The surface covered by this binder was made mostly of loops: one with neighbouring tryptophan and histidine side chains, a leucine close by, and a longer, largely polar loop running into a helix. It belongs to 6,7-dimethyl-8-ribityllumazine synthase, a riboflavin biosynthesis enzyme from Mycobacterium tuberculosis.

Target sequence: MKGGAGVPDLPSLDASGVRLAIVASSWHGKICDALLDGARKVAAGCGLDDPTVVRVLGAIEIPVVAQELARNHDAVVALGVVIRGQTPHFDYVCDAVTQGLTRVSLDSSTPIANGVLTTNTEEQALDRAGLPTSAEDKGAQATVAALATALTLRELRAHS

Starting design, a 79-residue helical minibinder: SKFIDTMREFLDAVAARYGEELAQDIENDFSNNHELITDPNPEPMAREILSVVLGGDEEKTDEILSIFVEVFSKAGFIN

All structures and binding effects described here came from computer prediction, not from laboratory measurement. Each mutant was made from, and compared with, the best design at that point, which I call the parent sequence.

## Mutant 1: Phe30Tyr

Phe30, in the binder's second helix, rested against target Trp27. Taken on its own, Phe30Tyr appeared neutral for predicted binding and was not kept. The tyrosine met the same tryptophan, which suggests that the added hydroxyl was tolerated but had little to offer.

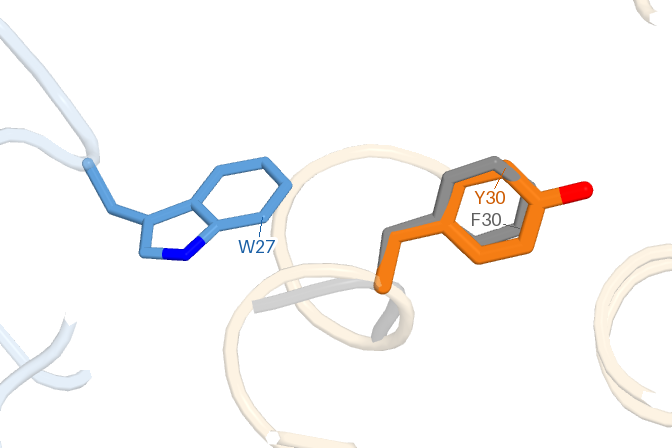
Phe30Tyr beside target Trp27, with the old side chain in gray, the new one in orange and the target in blue. Here and below, any dashes link polar atoms that lie close in one sampled model; the text goes by what most predictions agree on, which may be fewer bonds.

## Mutant 2: Glu27Tyr

Binder Glu27, also in helix 2, lay against target Trp27 and His28 and hydrogen-bonded to the histidine's backbone. Once Glu27Tyr was made, the binder was predicted to grip more loosely than the parent sequence, so glutamate stayed.

The tyrosine preserved those contacts, but binder Gln24 lost target His28 and Glu122, and binder Phe30 lost Trp27. A bulky ring may have shifted the helix, at a cost that new contacts from binder Asn32 and His34 did not repay.

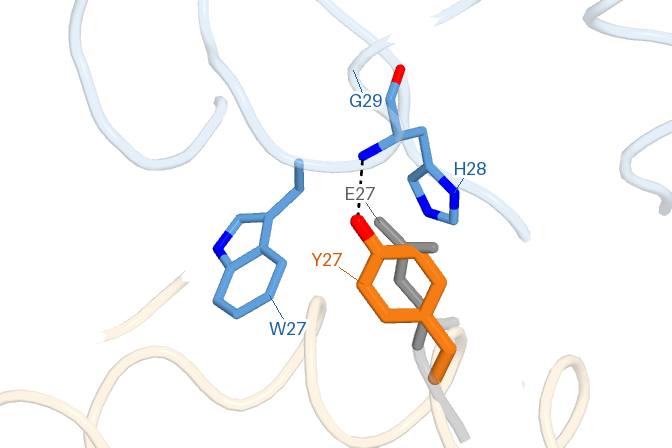
Glu27Tyr with target Trp27, His28 and Gly29.

## Mutant 3: Phe3Met and Asn32Ile

Phe3, in binder helix 1, touched target Trp27, while Asn32 in helix 2 hydrogen-bonded to the backbone of target Ile83. With Phe3Met and Asn32Ile, the binder was modelled as on par with the parent sequence, and neither edit was kept.

Met3 made no consistent contact, and Ile32 exchanged the hydrogen bond for nonpolar contact with target His89 and Phe90. Gains and losses may have cancelled, but the edits were not tested separately.

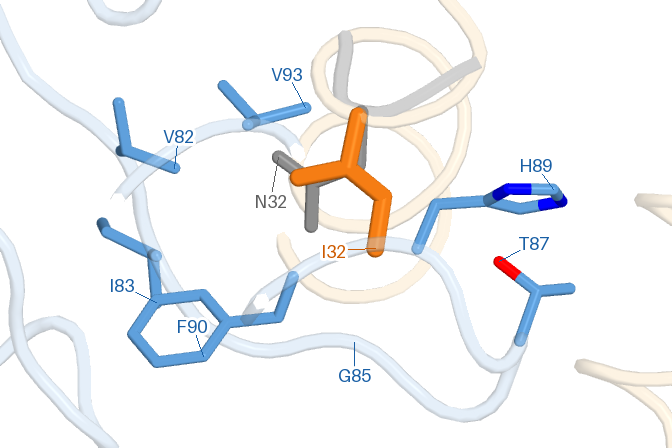
Asn32Ile among target residues including Ile83, His89 and Phe90.

## Mutant 4: Asn33Ser

Asn33, in the loop after binder helix 2, hydrogen-bonded to target Thr87 and His89 and leaned on the latter. The Asn33Ser mutant's predicted affinity was maintained, and the parent sequence stood. The shorter serine only grazed His89, but binder Asn32 and Ile49 picked up contact with that histidine, perhaps compensating.

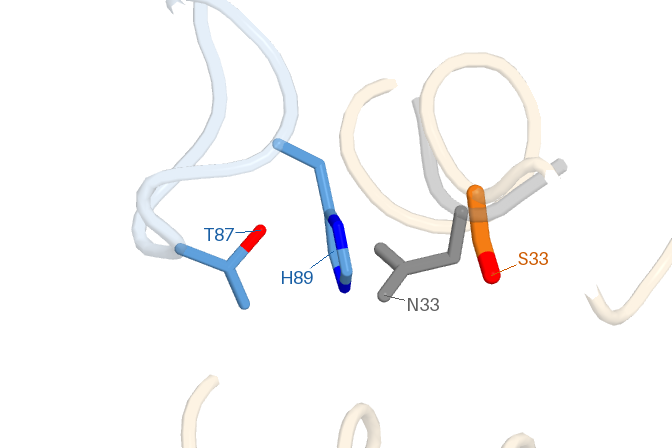
Asn33Ser with target Thr87 and His89.

## Mutant 5: Val52Ala

Val52, in binder helix 4, sat against Gln86 and Thr87 of the target's longer loop. Following Val52Ala, the target was expected to be bound about as well as by the parent sequence, which stayed in place. Alanine hardly reached either residue, so the valine's contact probably contributed little.

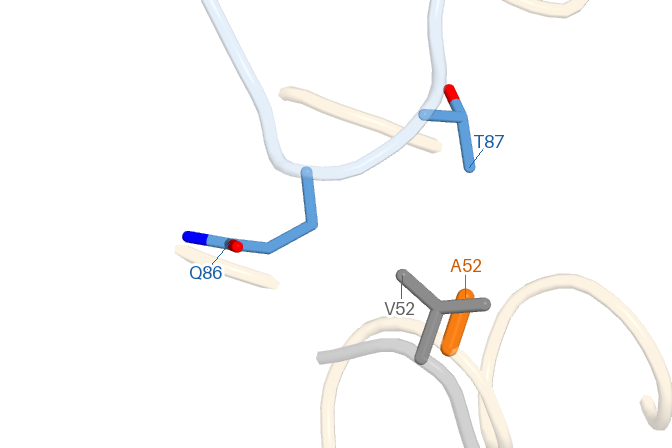
Val52Ala facing target Gln86 and Thr87.

## Mutant 6: Ser31Ala and Glu35Phe

Binder Ser31, in helix 2, touched target Trp27 and hydrogen-bonded to His28, while Glu35 in binder helix 3 only brushed target Tyr92. Taken together, Ser31Ala and Glu35Phe appeared binding-neutral in the prediction and were not carried forward.

Ala31 stayed on the tryptophan without the hydrogen bond. Phe35 merely skimmed target Trp27 and Leu57, and presumably buried too little of its ring to matter.

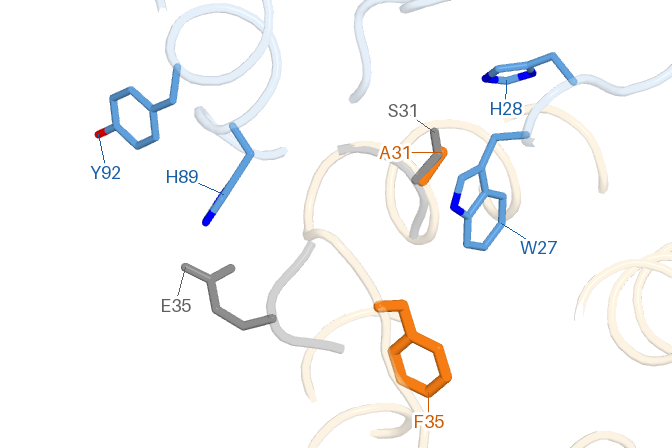
Ser31Ala and Glu35Phe with target Trp27, His28, His89 and Tyr92.

## Mutant 7: Ile4Met

Ile4, in binder helix 1, nestled against target Ser26, Trp27 and Leu57. Once Ile4Met was made, the binder was predicted to grip more tightly than the parent sequence, and this mutant took its place.

Methionine touched the same residues, so the contacts alone did not explain the gain. Isoleucine branches close to the backbone, whereas methionine is longer and more flexible, and it may have fitted this largely nonpolar patch more closely.

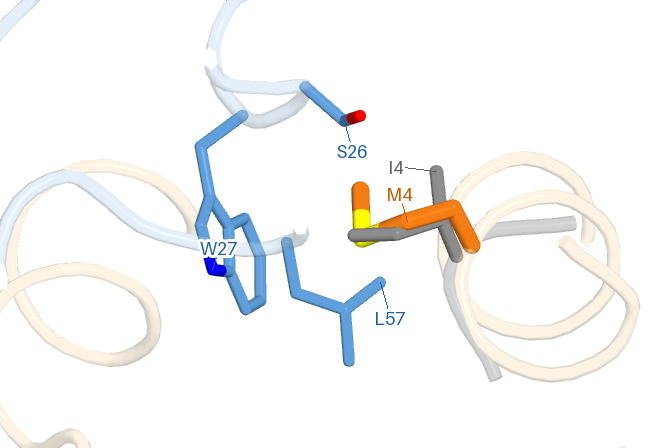
Ile4Met against target Ser26, Trp27 and Leu57.

## Mutant 8: Ile37Ser

Ile37 reached target Trp27 and Leu57 from binder helix 3. Ile37Ser gave what was computed to be a slightly better binder, so it joined Ile4Met in the parent sequence.

Serine made only faint contact with Leu57, while binder Phe3 now settled against that leucine. Removing bulk may have given helix 1 more room, though that is a tentative reading of a small effect.

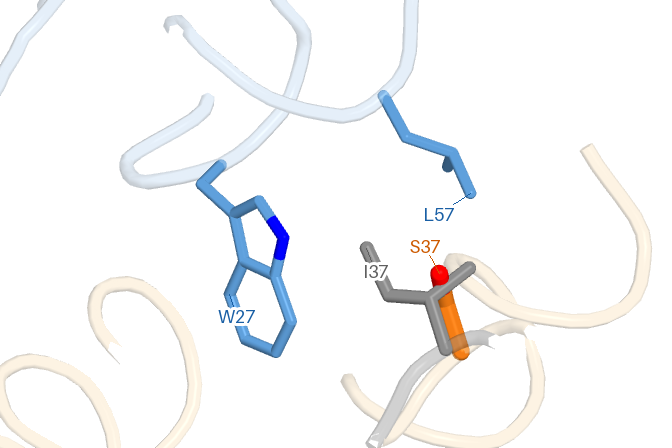
Ile37Ser with target Trp27 and Leu57.

## Mutant 9: Ser1Val

Ser1, at the binder's N-terminus, made glancing contact with target Leu57. The Ser1Val mutant's computed affinity was essentially unchanged, and the edit was dropped. Valine found no stable partner on the target, plausibly because chain ends tend to be mobile.

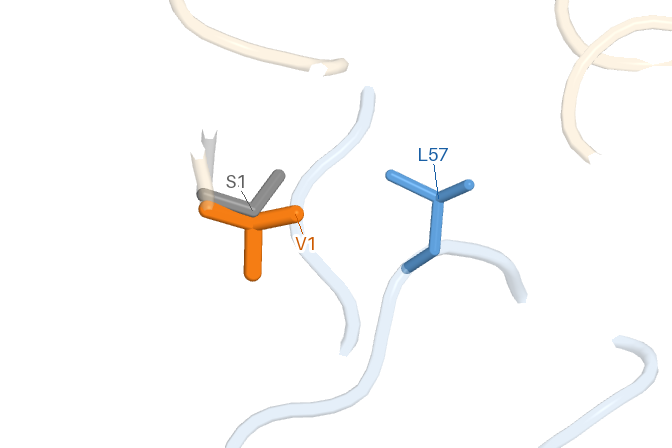
Ser1Val near target Leu57.

## Mutant 10: Ser31Ala

Binder Ser31, which lay on target Trp27 and hydrogen-bonded to His28, was now edited alone. Following Ser31Ala, the target was predicted to be bound as well as by the parent sequence, so serine remained.

Alanine kept the tryptophan contact and gave up the hydrogen bond. Binder Glu27 also lost its contact with Trp27 and its bond to the His28 backbone, suggesting that none of these lost interactions was indispensable.

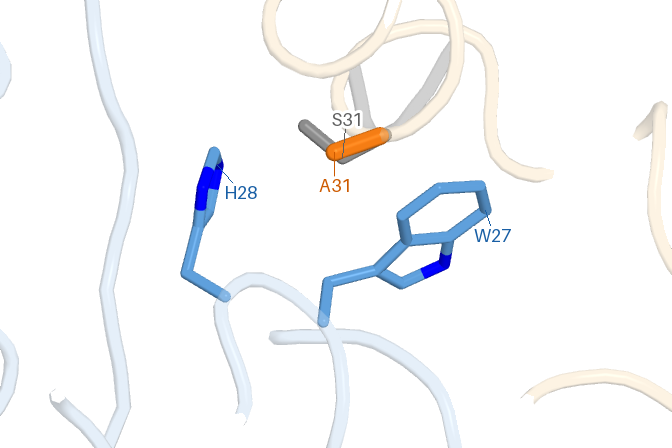
Ser31Ala beside target Trp27 and His28.

## Mutant 11: Val52Ile

This edit enlarged the binder valine that rested on target Gln86 and Thr87. Taken on its own, Val52Ile appeared neutral for modelled binding and was not adopted. Isoleucine met the same pair, and these polar residues apparently offered no pocket to reward an extra carbon.

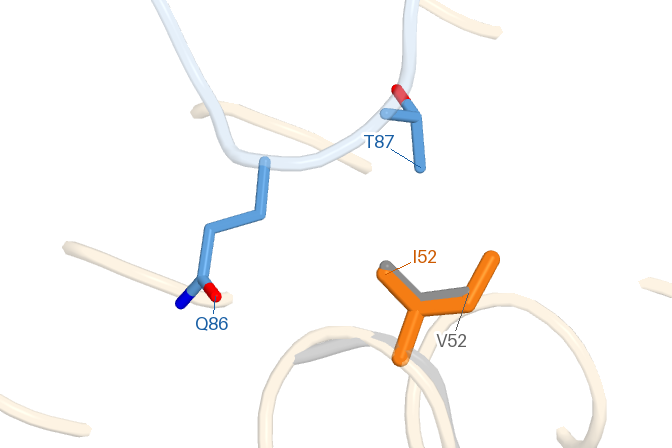
Val52Ile with target Gln86 and Thr87.

## Mutant 12: Val71Ile

Val71, in binder helix 5, had no lasting contact with the target. With Val71Ile made, the binder was expected to hold on about as tightly as the parent sequence, which was retained. Isoleucine also stayed clear of the interface, the likely reason this conservative edit went unnoticed.

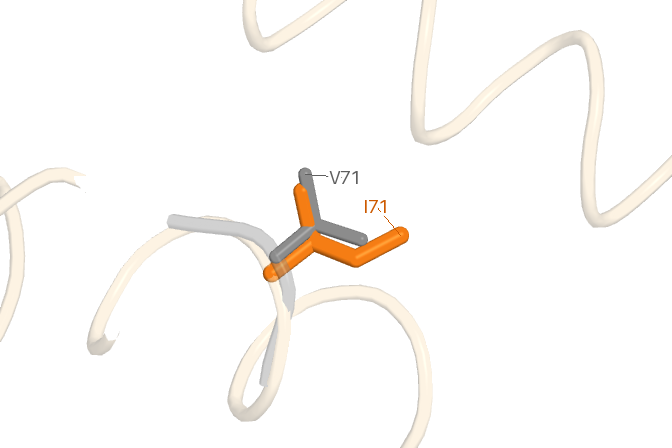
Val71Ile, with no target residue near enough to be drawn.

## Mutant 13: Glu27Phe

Binder Glu27 lay alongside target Trp27 and His28, with a hydrogen bond to the His28 backbone. Glu27Phe was predicted to make a far poorer binder than the parent sequence and was rejected.

Phenylalanine touched both residues but lacked the bond. Binder Gln24, Asn28 and Phe30 also lost their packing against target Glu122, Ile83 and Trp27, respectively. The missing bond was probably not the whole story, since tyrosine had kept it and still fared worse. Both aromatic edits disturbed Gln24 and Phe30, which points to crowding, though losing the negative charge may also have mattered.

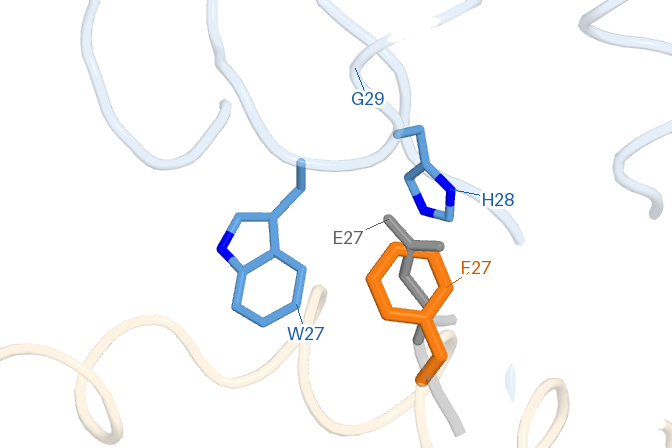
Glu27Phe with target Trp27, His28 and Gly29.

## Mutant 14: Asn28Glu and Ser31Met

In binder helix 2, Asn28 touched target Ile83, and Ser31 sat a turn away at target Trp27 and His28. With Asn28Glu and Ser31Met, predicted affinity decreased sharply, and both edits were discarded.

Glu28 kept Ile83 and added a hydrogen bond to target His28, while Met31 lay against Trp27 and His28. However, binder Phe3 and Glu27 both came off the tryptophan. Two longer side chains may have overfilled this face of the helix, but neither edit can be blamed individually.

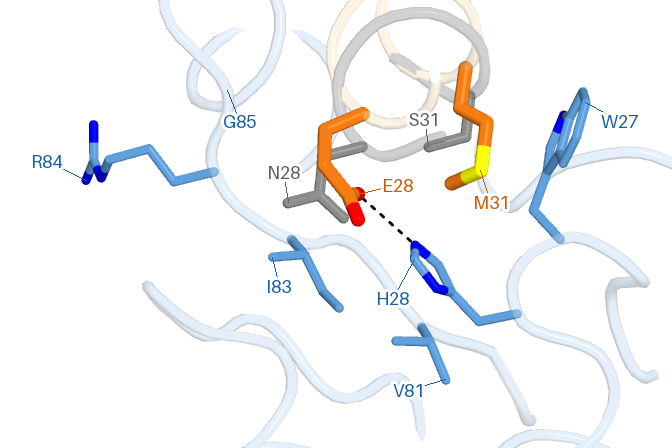
Asn28Glu and Ser31Met among target residues including Trp27, His28 and Ile83.

## Mutant 15: Val52Ala

The binder valine next to target Gln86 and Thr87 was shortened again, now with Met4 and Ser37 present. Following Val52Ala, modelled binding matched that of the parent sequence, and valine stayed. Alanine again scarcely reached the loop. With smaller and larger side chains both tolerated, this looked like a permissive edge of the interface.

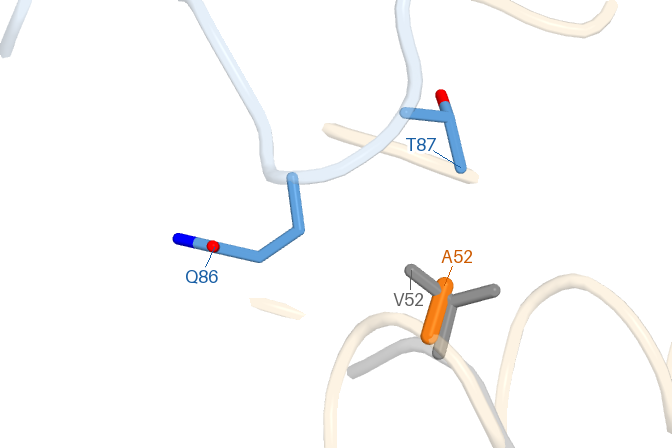
Val52Ala next to target Gln86 and Thr87.

## Mutant 16: Arg17Glu

Arg17, in binder helix 1, had no regular partner on the target. By itself, the charge reversal Arg17Glu appeared neutral for predicted binding and was left out. Glutamate found no partner either, so the charge was probably too remote to count.

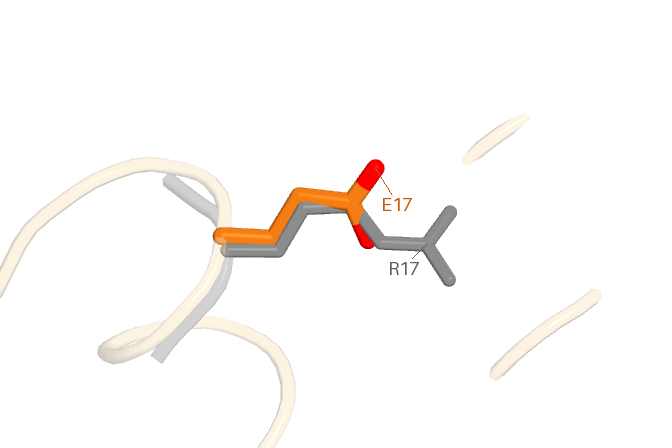
Arg17Glu, with no target residue close enough to show.

## Mutant 17: Gln24Asn

Gln24, in binder helix 2, hydrogen-bonded to target His28 and rested against Glu122. Once Gln24Asn was made, the predicted grip was probably looser than that of the parent sequence, so glutamine was kept.

Asparagine hydrogen-bonded to target Glu122 and no longer reached His28. Being one methylene shorter, it may have been unable to span both residues.

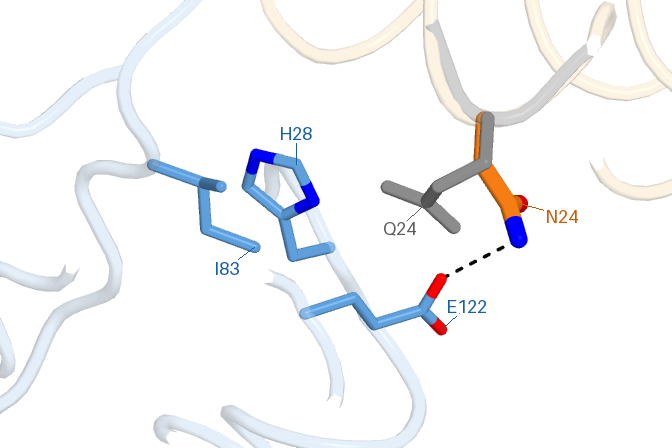
Gln24Asn with target His28, Ile83 and Glu122.

## Mutant 18: Met7Glu

Met7, a turn beyond Met4 in binder helix 1, pressed against target Trp27. Met7Glu was modelled as a far poorer binder than the parent sequence and was rejected.

Glutamate still touched the tryptophan, while binder Phe3 lost target Leu57 and binder Glu27 lost its bond to the target backbone. The likely problem was chemical: a carboxylate held against an indole ring sheds water without gaining a countercharge.

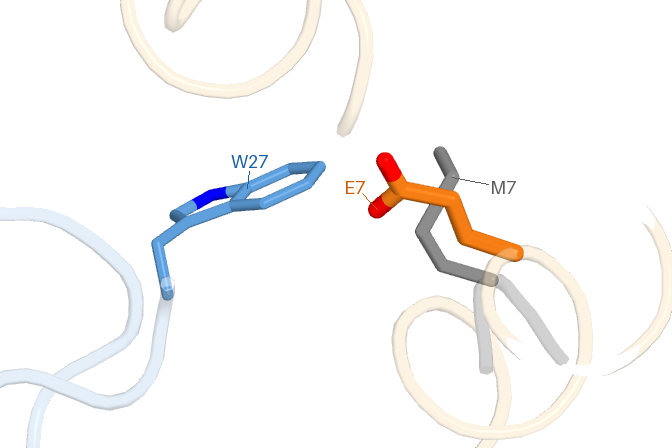
Met7Glu against target Trp27.

## Mutant 19: Met7Ala and Ser31Ala

Binder Met7 and Ser31 touched target Trp27 from different helices, and the serine also hydrogen-bonded to target His28. With Met7Ala and Ser31Ala, predicted affinity increased, and both edits were carried forward.

Each alanine still contacted the tryptophan, and no new contacts appeared. Small, nonpolar, helix-favoring residues may have let the ring sit more snugly between the helices. Ser31Ala alone had been neutral on this parent sequence, so the gain seemed to need Met7Ala, either by itself or in combination.

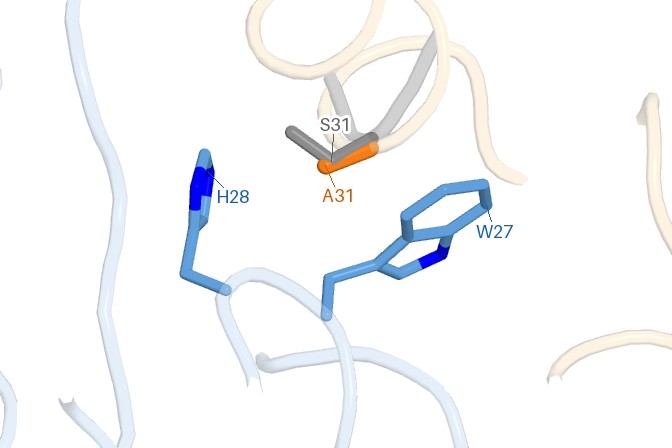
Ser31Ala with target Trp27 and His28.

## What the predictions favored

Mutant 19 was the best design overall. It carried Ile4Met, Met7Ala, Ser31Ala and Ile37Ser, had a confidently modelled interface, and was predicted to bind far better than the starting design.

Final sequence: SKFMDTAREFLDAVAARYGEELAQDIENDFANNHELSTDPNPEPMAREILSVVLGGDEEKTDEILSIFVEVFSKAGFIN

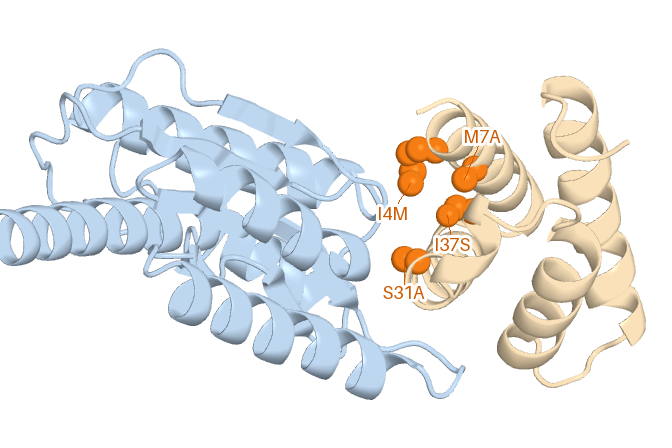
The whole final complex, with the target in pale blue, the binder in pale orange and side chains that differ from the start as orange spheres.

Above all, the predictions favored a close but uncrowded fit around target Trp27, supplied by binder positions 3, 4, 7, 27, 30 and 31. That meant a flexible methionine at 4, alanines together at 7 and 31, and glutamate at 27, with aromatic rings retained at 3 and 30. Nearby, serine was slightly preferred to isoleucine at 37, and glutamine was probably preferable to asparagine at 24, where it bridged target His28 and Glu122.

The target stretch from Ile83 to His89 was held by the polar binder residues Asn28, Asp29, Asn32 and Asn33, with several hydrogen bonds going to the target's backbone. Asp29 was never edited, nor was binder His34 on target Ile60, so their importance remained untested. The edits tried at binder positions 1, 17, 33, 52 and 71 made little difference.

The predictions argued against a negative charge at binder position 7, an aromatic ring at 27, and longer side chains at 28 and 31 together. All of those replacements still touched the target, so contact alone was a poor guide: the favored designs had side chains whose size and polarity suited the space around the tryptophan.